Scientist: The target is the bromodomain of *Dictyostelium discoideum* ankyrin repeat, bromo and BTB domain-containing protein DDB_G0293800.

Target sequence: SMNEKNLTFCKGLINGMFKKKTSLAFQRPVDPLAEGIPDYFDVIKHPMDLGTIKGKLDNNGYSTIKDFAADVRLMFENALTYNADSSPVWKHAKTLLNAFDQKFLQN

Starting nanobody, numbered sequentially along its chain: QVQLQESGGGLVQPGGSLRLSCAASGFNIGRYLMYWVRQAPGEGREWVSVIDWSGGTAYYADSVKGRFTIARDNVKNTLYLLMDSLKSDDTAVYYCAAERPHSRSDDDLDHWGQGTQVTVSS

All structures and binding outcomes here are computed predictions, not measurements.

Is the R104P, D106E variant worth synthesizing for tighter binding?

Colleague: Probably not; predicted binding is about the same. In the binder's CDR3, Pro104 gives up arginine's salt bridge to target Asp39 but still rests against Tyr82. Binder Glu106 touches target Ser86 without aspartate's hydrogen bond and lies near negatively charged Asp85. The starting design remains the reference, our best so far.

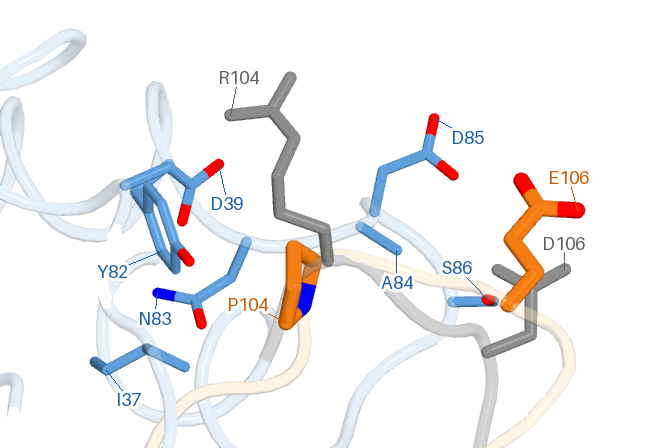
R104P and D106E near target Asp39, Tyr82, Asp85 and Ser86, with old side chains gray, new ones orange and target residues blue. Here and below, any dashes link polar atoms that lie close in one sampled model; only those that persist from model to model count as bonds in the text.

Scientist: Would ordering R31W, D52V, Y59Q and D108Y together give me a better binder?

Colleague: No, a predicted worse one, with no reliable placement on the target. CDR2's Tyr59 hydrogen-bonds to the target's Phe18 backbone and lies against Lys19, Lys20, Lys21 and Leu24, while the other three positions make little or no contact. Losing that ring may be the cost, though this variant doesn't isolate it.

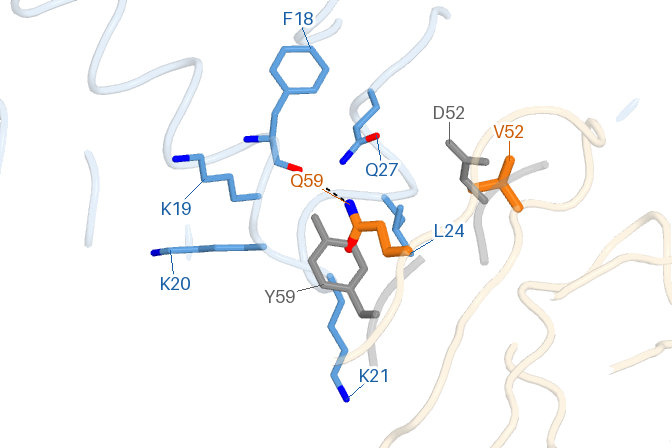
Y59Q and D52V with target Phe18, Lys21 and Leu24.

Scientist: Is binding worse or better with H102I and R104L?

Colleague: Worse, in the prediction, and the binding geometry is uncertain. Binder His102 sits against target Val30, Ile37 and Tyr82 and hydrogen-bonds to Asn83, while binder Arg104 pairs with target Asp39. Hydrocarbon side chains can make neither polar interaction, which may matter.

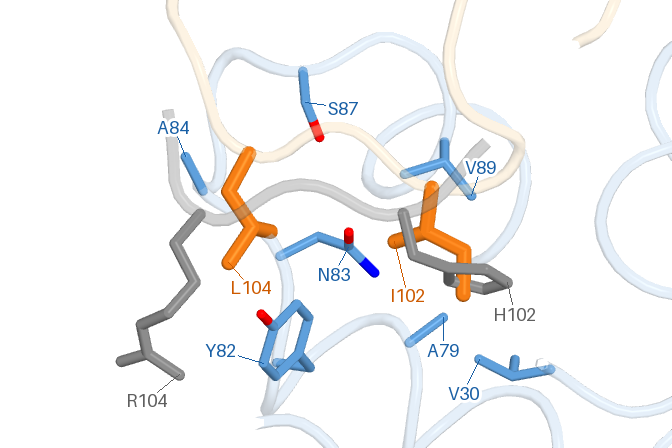
H102I and R104L overlaid on the earlier pose, near target Val30, Tyr82 and Asn83.

Scientist: Is binding enhanced by R104V alone?

Colleague: No, predicted binding is diminished, with no dependable pose. Valine cannot form the salt bridge to target Asp39, but the proline variant lost that without harm. Valine's branched shape may suit this loop poorly; the contacts don't settle it.

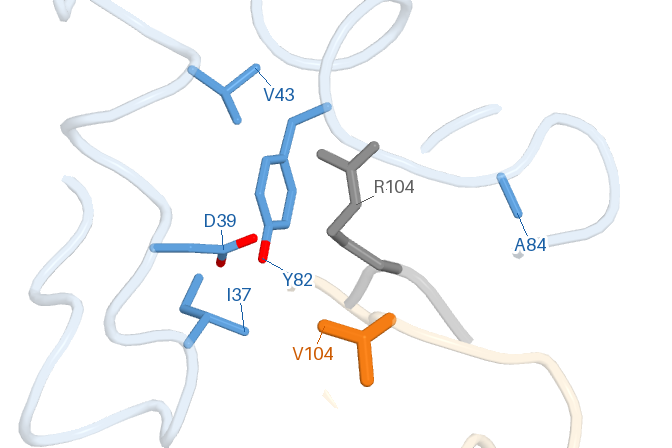
R104V beside target Asp39 and Tyr82.

Scientist: Does R31I give the target a stronger partner than the reference?

Colleague: Yes, a stronger one is predicted, and it becomes the reference. CDR1's Arg31 only grazes target Ala34 and Glu35, whereas isoleucine settles against Glu35. Nonpolar packing may serve better here than a loosely placed charge, even though binder His102 loses contact with target Val30.

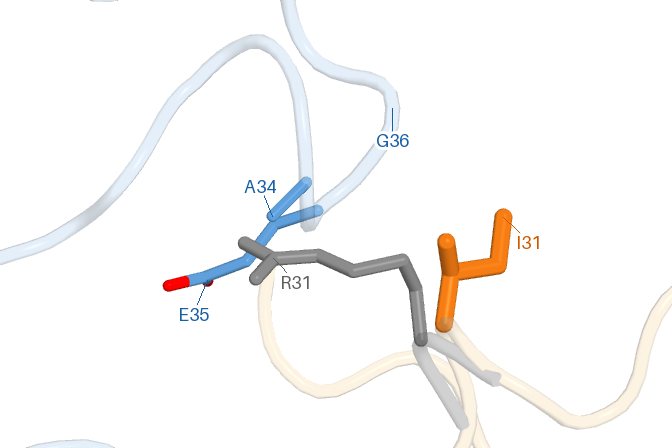
R31I near target Ala34, Glu35 and Gly36, with the old binder overlaid on the new pose.

Scientist: Is a variant with D52I, E99R, P101A and L109Y worth making?

Colleague: No, it is predicted to bind far worse and cannot be placed reliably. It removes binder Asp52's salt bridge to target Arg28, reverses Glu99's charge beside target Pro88, enlarges Leu109 against target Ser87 and replaces the lightly contacting Pro101. No single substitution can be blamed.

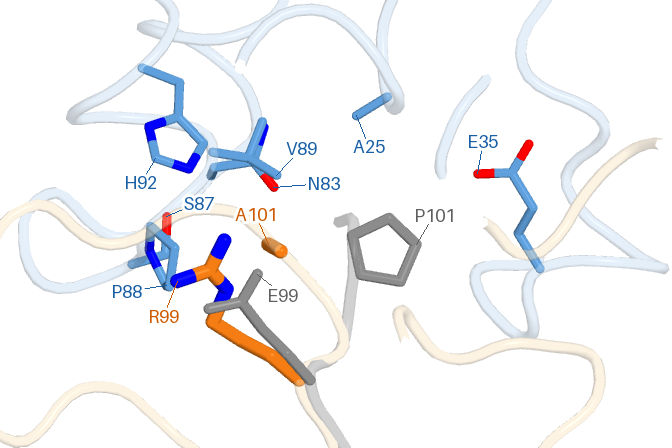
P101A and E99R overlaid on the earlier pose, near target Pro88 and Val89.

Scientist: Would I31T, W53R, S103F and D106Q give me a better binder?

Colleague: No, a far worse one is expected, with no trustworthy pose. Binder Ile31 and Trp53 both contact target Glu35, and the tryptophan also meets target Ala25 and Arg28, where another arginine could be repelled. Binder Ser103 hydrogen-bonds through its backbone to target Asn83 and Ala84, an arrangement bulky phenylalanine might disturb. Binder Asp106 makes little contact.

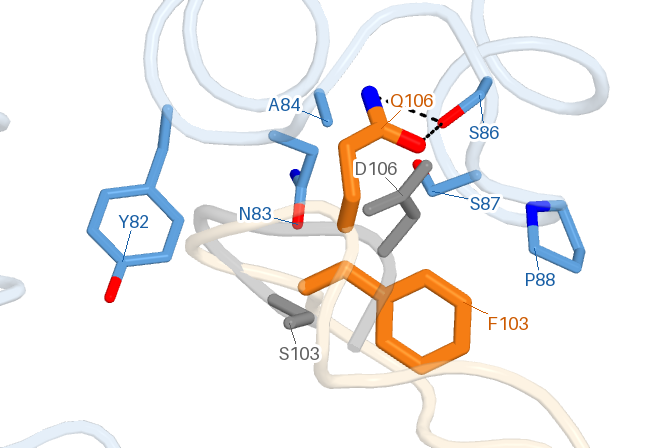
S103F and D106Q with target Asn83, Ala84 and Ser86.

Scientist: Is binding worse or better with V50T, W53L, R100L and S105E?

Colleague: Far worse, as modelled, and the placement is unresolved. Binder Val50 turns polar beside target Lys21 and Leu24, and Trp53 loses the broad ring that meets target Ala25, Arg28 and Glu35. Binder Arg100's side-chain hydrogen bond to the target's Gly36 backbone is impossible for leucine. Any of these could contribute, while binder Ser105 has little contact to lose.

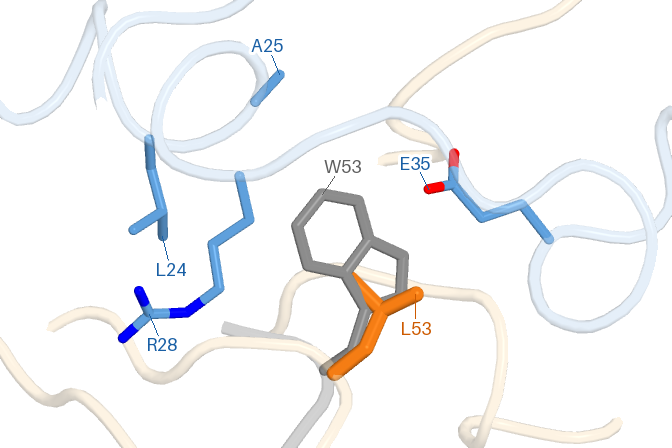
W53L with target Ala25, Arg28 and Glu35.

Scientist: Does D106S enhance binding?

Colleague: No, predicted binding is essentially unaltered, so the reference stays. Aspartate only brushes target Ser86, and serine only brushes Ala84 and Ser86, suggesting a tolerant edge position. Binder Trp53 and His102 lose some contacts without evident cost.

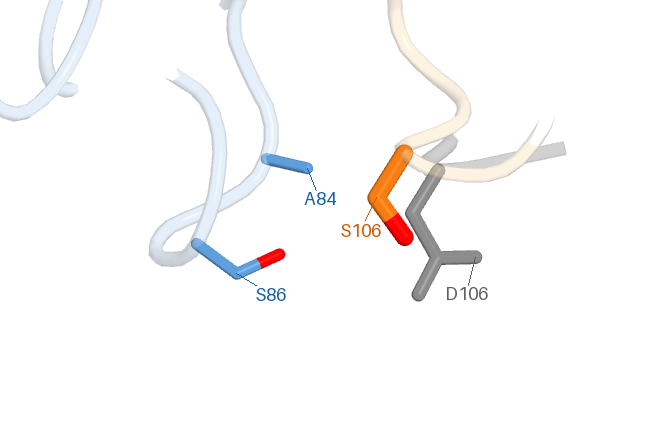
D106S beside target Ala84 and Ser86.

Scientist: Do I31R and H102I make a stronger partner?

Colleague: No, a far weaker one by prediction, without a convincing pose. The first undoes the earlier gain beside target Glu35. The second removes a histidine that, in this reference, hydrogen-bonds to target Glu35 and contacts Ala25, Ile37, Tyr82 and Asn83. That site may need a hydrogen-bond donor.

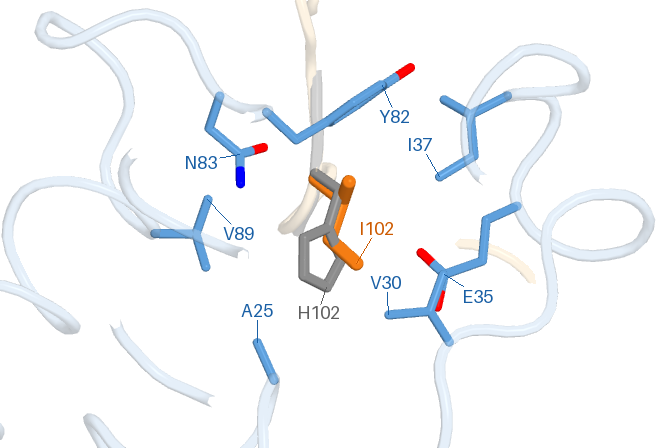
H102I among target Ala25, Glu35, Ile37 and Asn83.

Scientist: Is H102R worth synthesizing?

Colleague: Yes, likely worth it: predicted binding improves. Binder Arg102 forms a salt bridge with target Glu35, hydrogen-bonds to the Ala25 backbone, and lies against Ala25, Val30, Ile37, Asn83 and Val89. Its long stem seems to suit the largely nonpolar lining while its charged tip reaches the polar partners. H102R joins R31I in the reference.

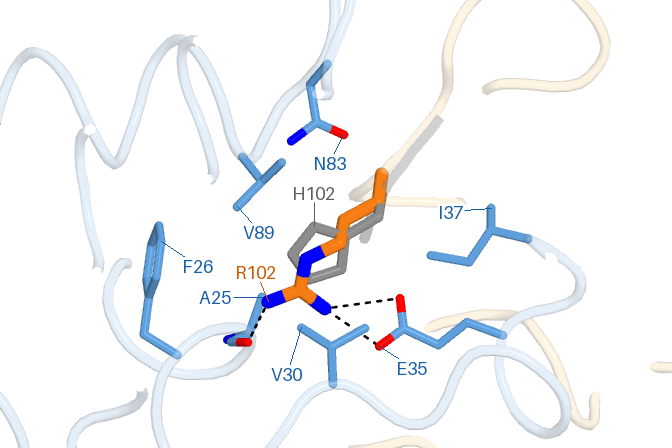
H102R among target Ala25, Val30, Glu35 and Val89.

Scientist: Would ordering R102V with R104M improve on that?

Colleague: No, computed binding is far worse, with no settled pose. The binder gives up both arginines' salt bridges, to target Glu35 and Asp39, and their hydrogen bonds to the Ala25 and Tyr82 backbones. Valine is probably also too short to replace arginine's packing, but the two substitutions' effects can't be separated.

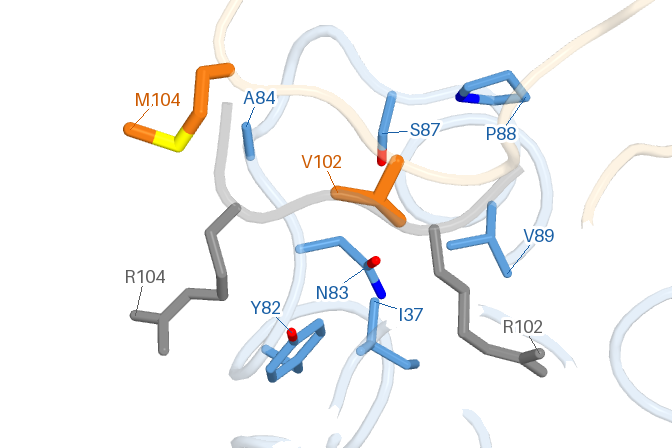
R102V and R104M overlaid on the earlier pose, near target Ile37, Tyr82 and Val89.

Scientist: Is binding worse or better with I31R and R102F?

Colleague: Worse, the prediction says. Binder Phe102 touches target Ala25, Val30, Glu35 and Ile37 but offers no salt bridge or hydrogen bond, and binder Arg104 loses its bond to the target's Tyr82 backbone. Packing alone may be insufficient. Binder Arg31 contacts target Glu35 and Gly36, yet it trailed isoleucine earlier and may share the blame.

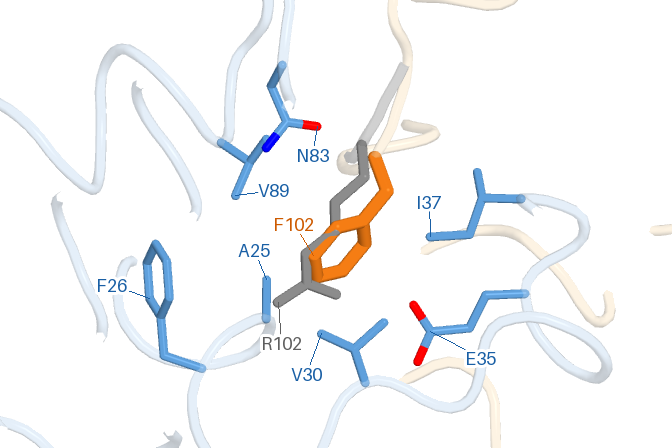
R102F among target Ala25, Val30, Glu35 and Ile37.

Scientist: Is binding enhanced by I31H, D52S, P101A and D107E?

Colleague: Yes, predicted binding is enhanced, and all four enter the reference. Binder His31 adds target Gly36 to the Glu35 contact. Binder Ser52 still meets target Leu24, Ala101 keeps the backbone hydrogen bond with target Val89, and Glu107, like aspartate, makes no lasting contact. Elsewhere, binder Tyr59 loses target Lys19 and binder Arg100 its bond to target Glu35, so the contacts don't clearly explain the gain.

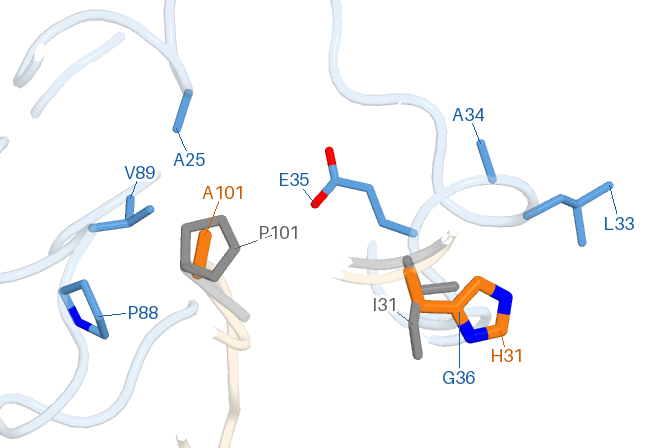
P101A and I31H with target Glu35, Gly36 and Val89.

Scientist: Does E99D give the target a stronger partner?

Colleague: No, a weaker one is predicted. Both side chains touch target Pro88, but binder Ala101 loses its backbone bond with target Val89, and binder Arg102 its packing against target Glu35. The shorter side chain may shift CDR3, at a cost that new contacts from binder Arg100 and Leu109 don't repay.

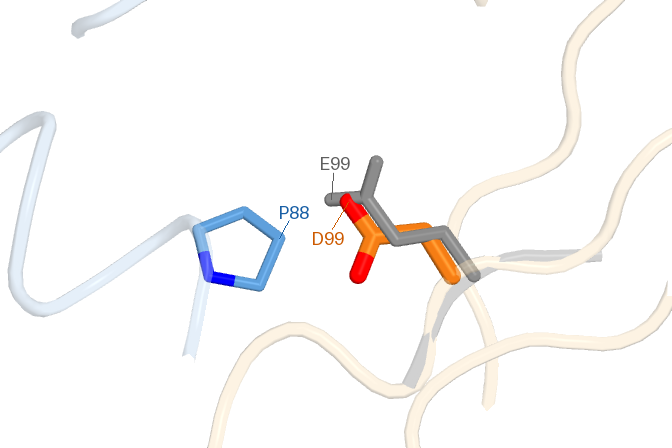
E99D beside target Pro88.

Scientist: Is the I29F, D106E variant worth synthesizing?

Colleague: Yes, it is expected to bind better, and both substitutions are kept. CDR1 position 29 makes no lasting target contact either way. Binder Glu106 rests against target Ser86, which aspartate only skimmed, though it nears the like charge of Asp85. Binder Arg100 regains its bond to the target's Glu35 backbone, and binder Leu109 meets target Ser87. The loops may be seated better, but neither substitution earns the credit alone.

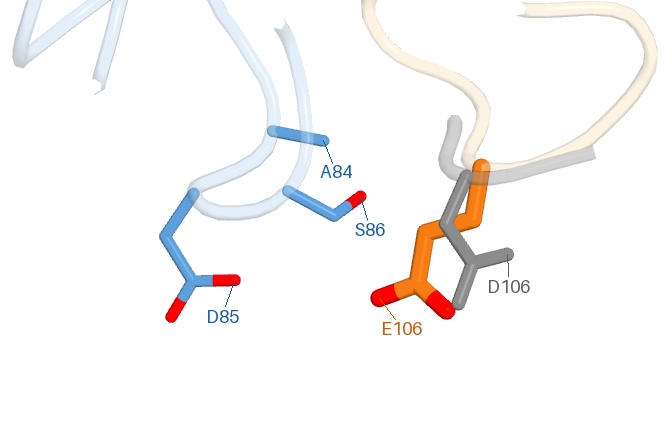
D106E beside target Ala84, Asp85 and Ser86.

Scientist: Which design is best overall?

Colleague: That last variant, with a confidently modelled interface and far better predicted binding than the start. Its net substitutions are I29F, R31H, D52S, P101A, H102R, D106E and D107E.

Final sequence: QVQLQESGGGLVQPGGSLRLSCAASGFNFGHYLMYWVRQAPGEGREWVSVISWSGGTAYYADSVKGRFTIARDNVKNTLYLLMDSLKSDDTAVYYCAAERARSRSEEDLDHWGQGTQVTVSS

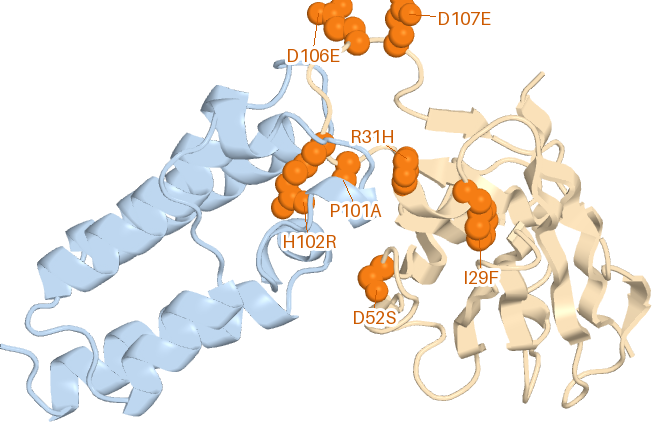
The final complex, with the target pale blue, the binder pale orange and side chains that differ from the start as orange spheres.

Scientist: What does this target want from a binder?

Colleague: The predictions favor arginine at binder position 102, combining nonpolar packing with bonds to target Glu35 and Ala25. On either side, binder Ala101 and Ser103 make backbone bonds to target Val89, Asn83 and Ala84. Glutamate is preferred to aspartate at binder position 99. At 31, isoleucine beats arginine, and histidine works in combination.

The favored designs also keep the binder's aromatic Trp53 and Tyr59, with Leu33, Val50 and Thr57 around target Leu24, Trp47 against target Lys21, and Arg100 bonding to the target backbone, though none is tested alone. Binder position 106 looks tolerant.

The predictions argue against valine at binder position 104 and against purely hydrophobic side chains at 102, although the latter always appear alongside other substitutions.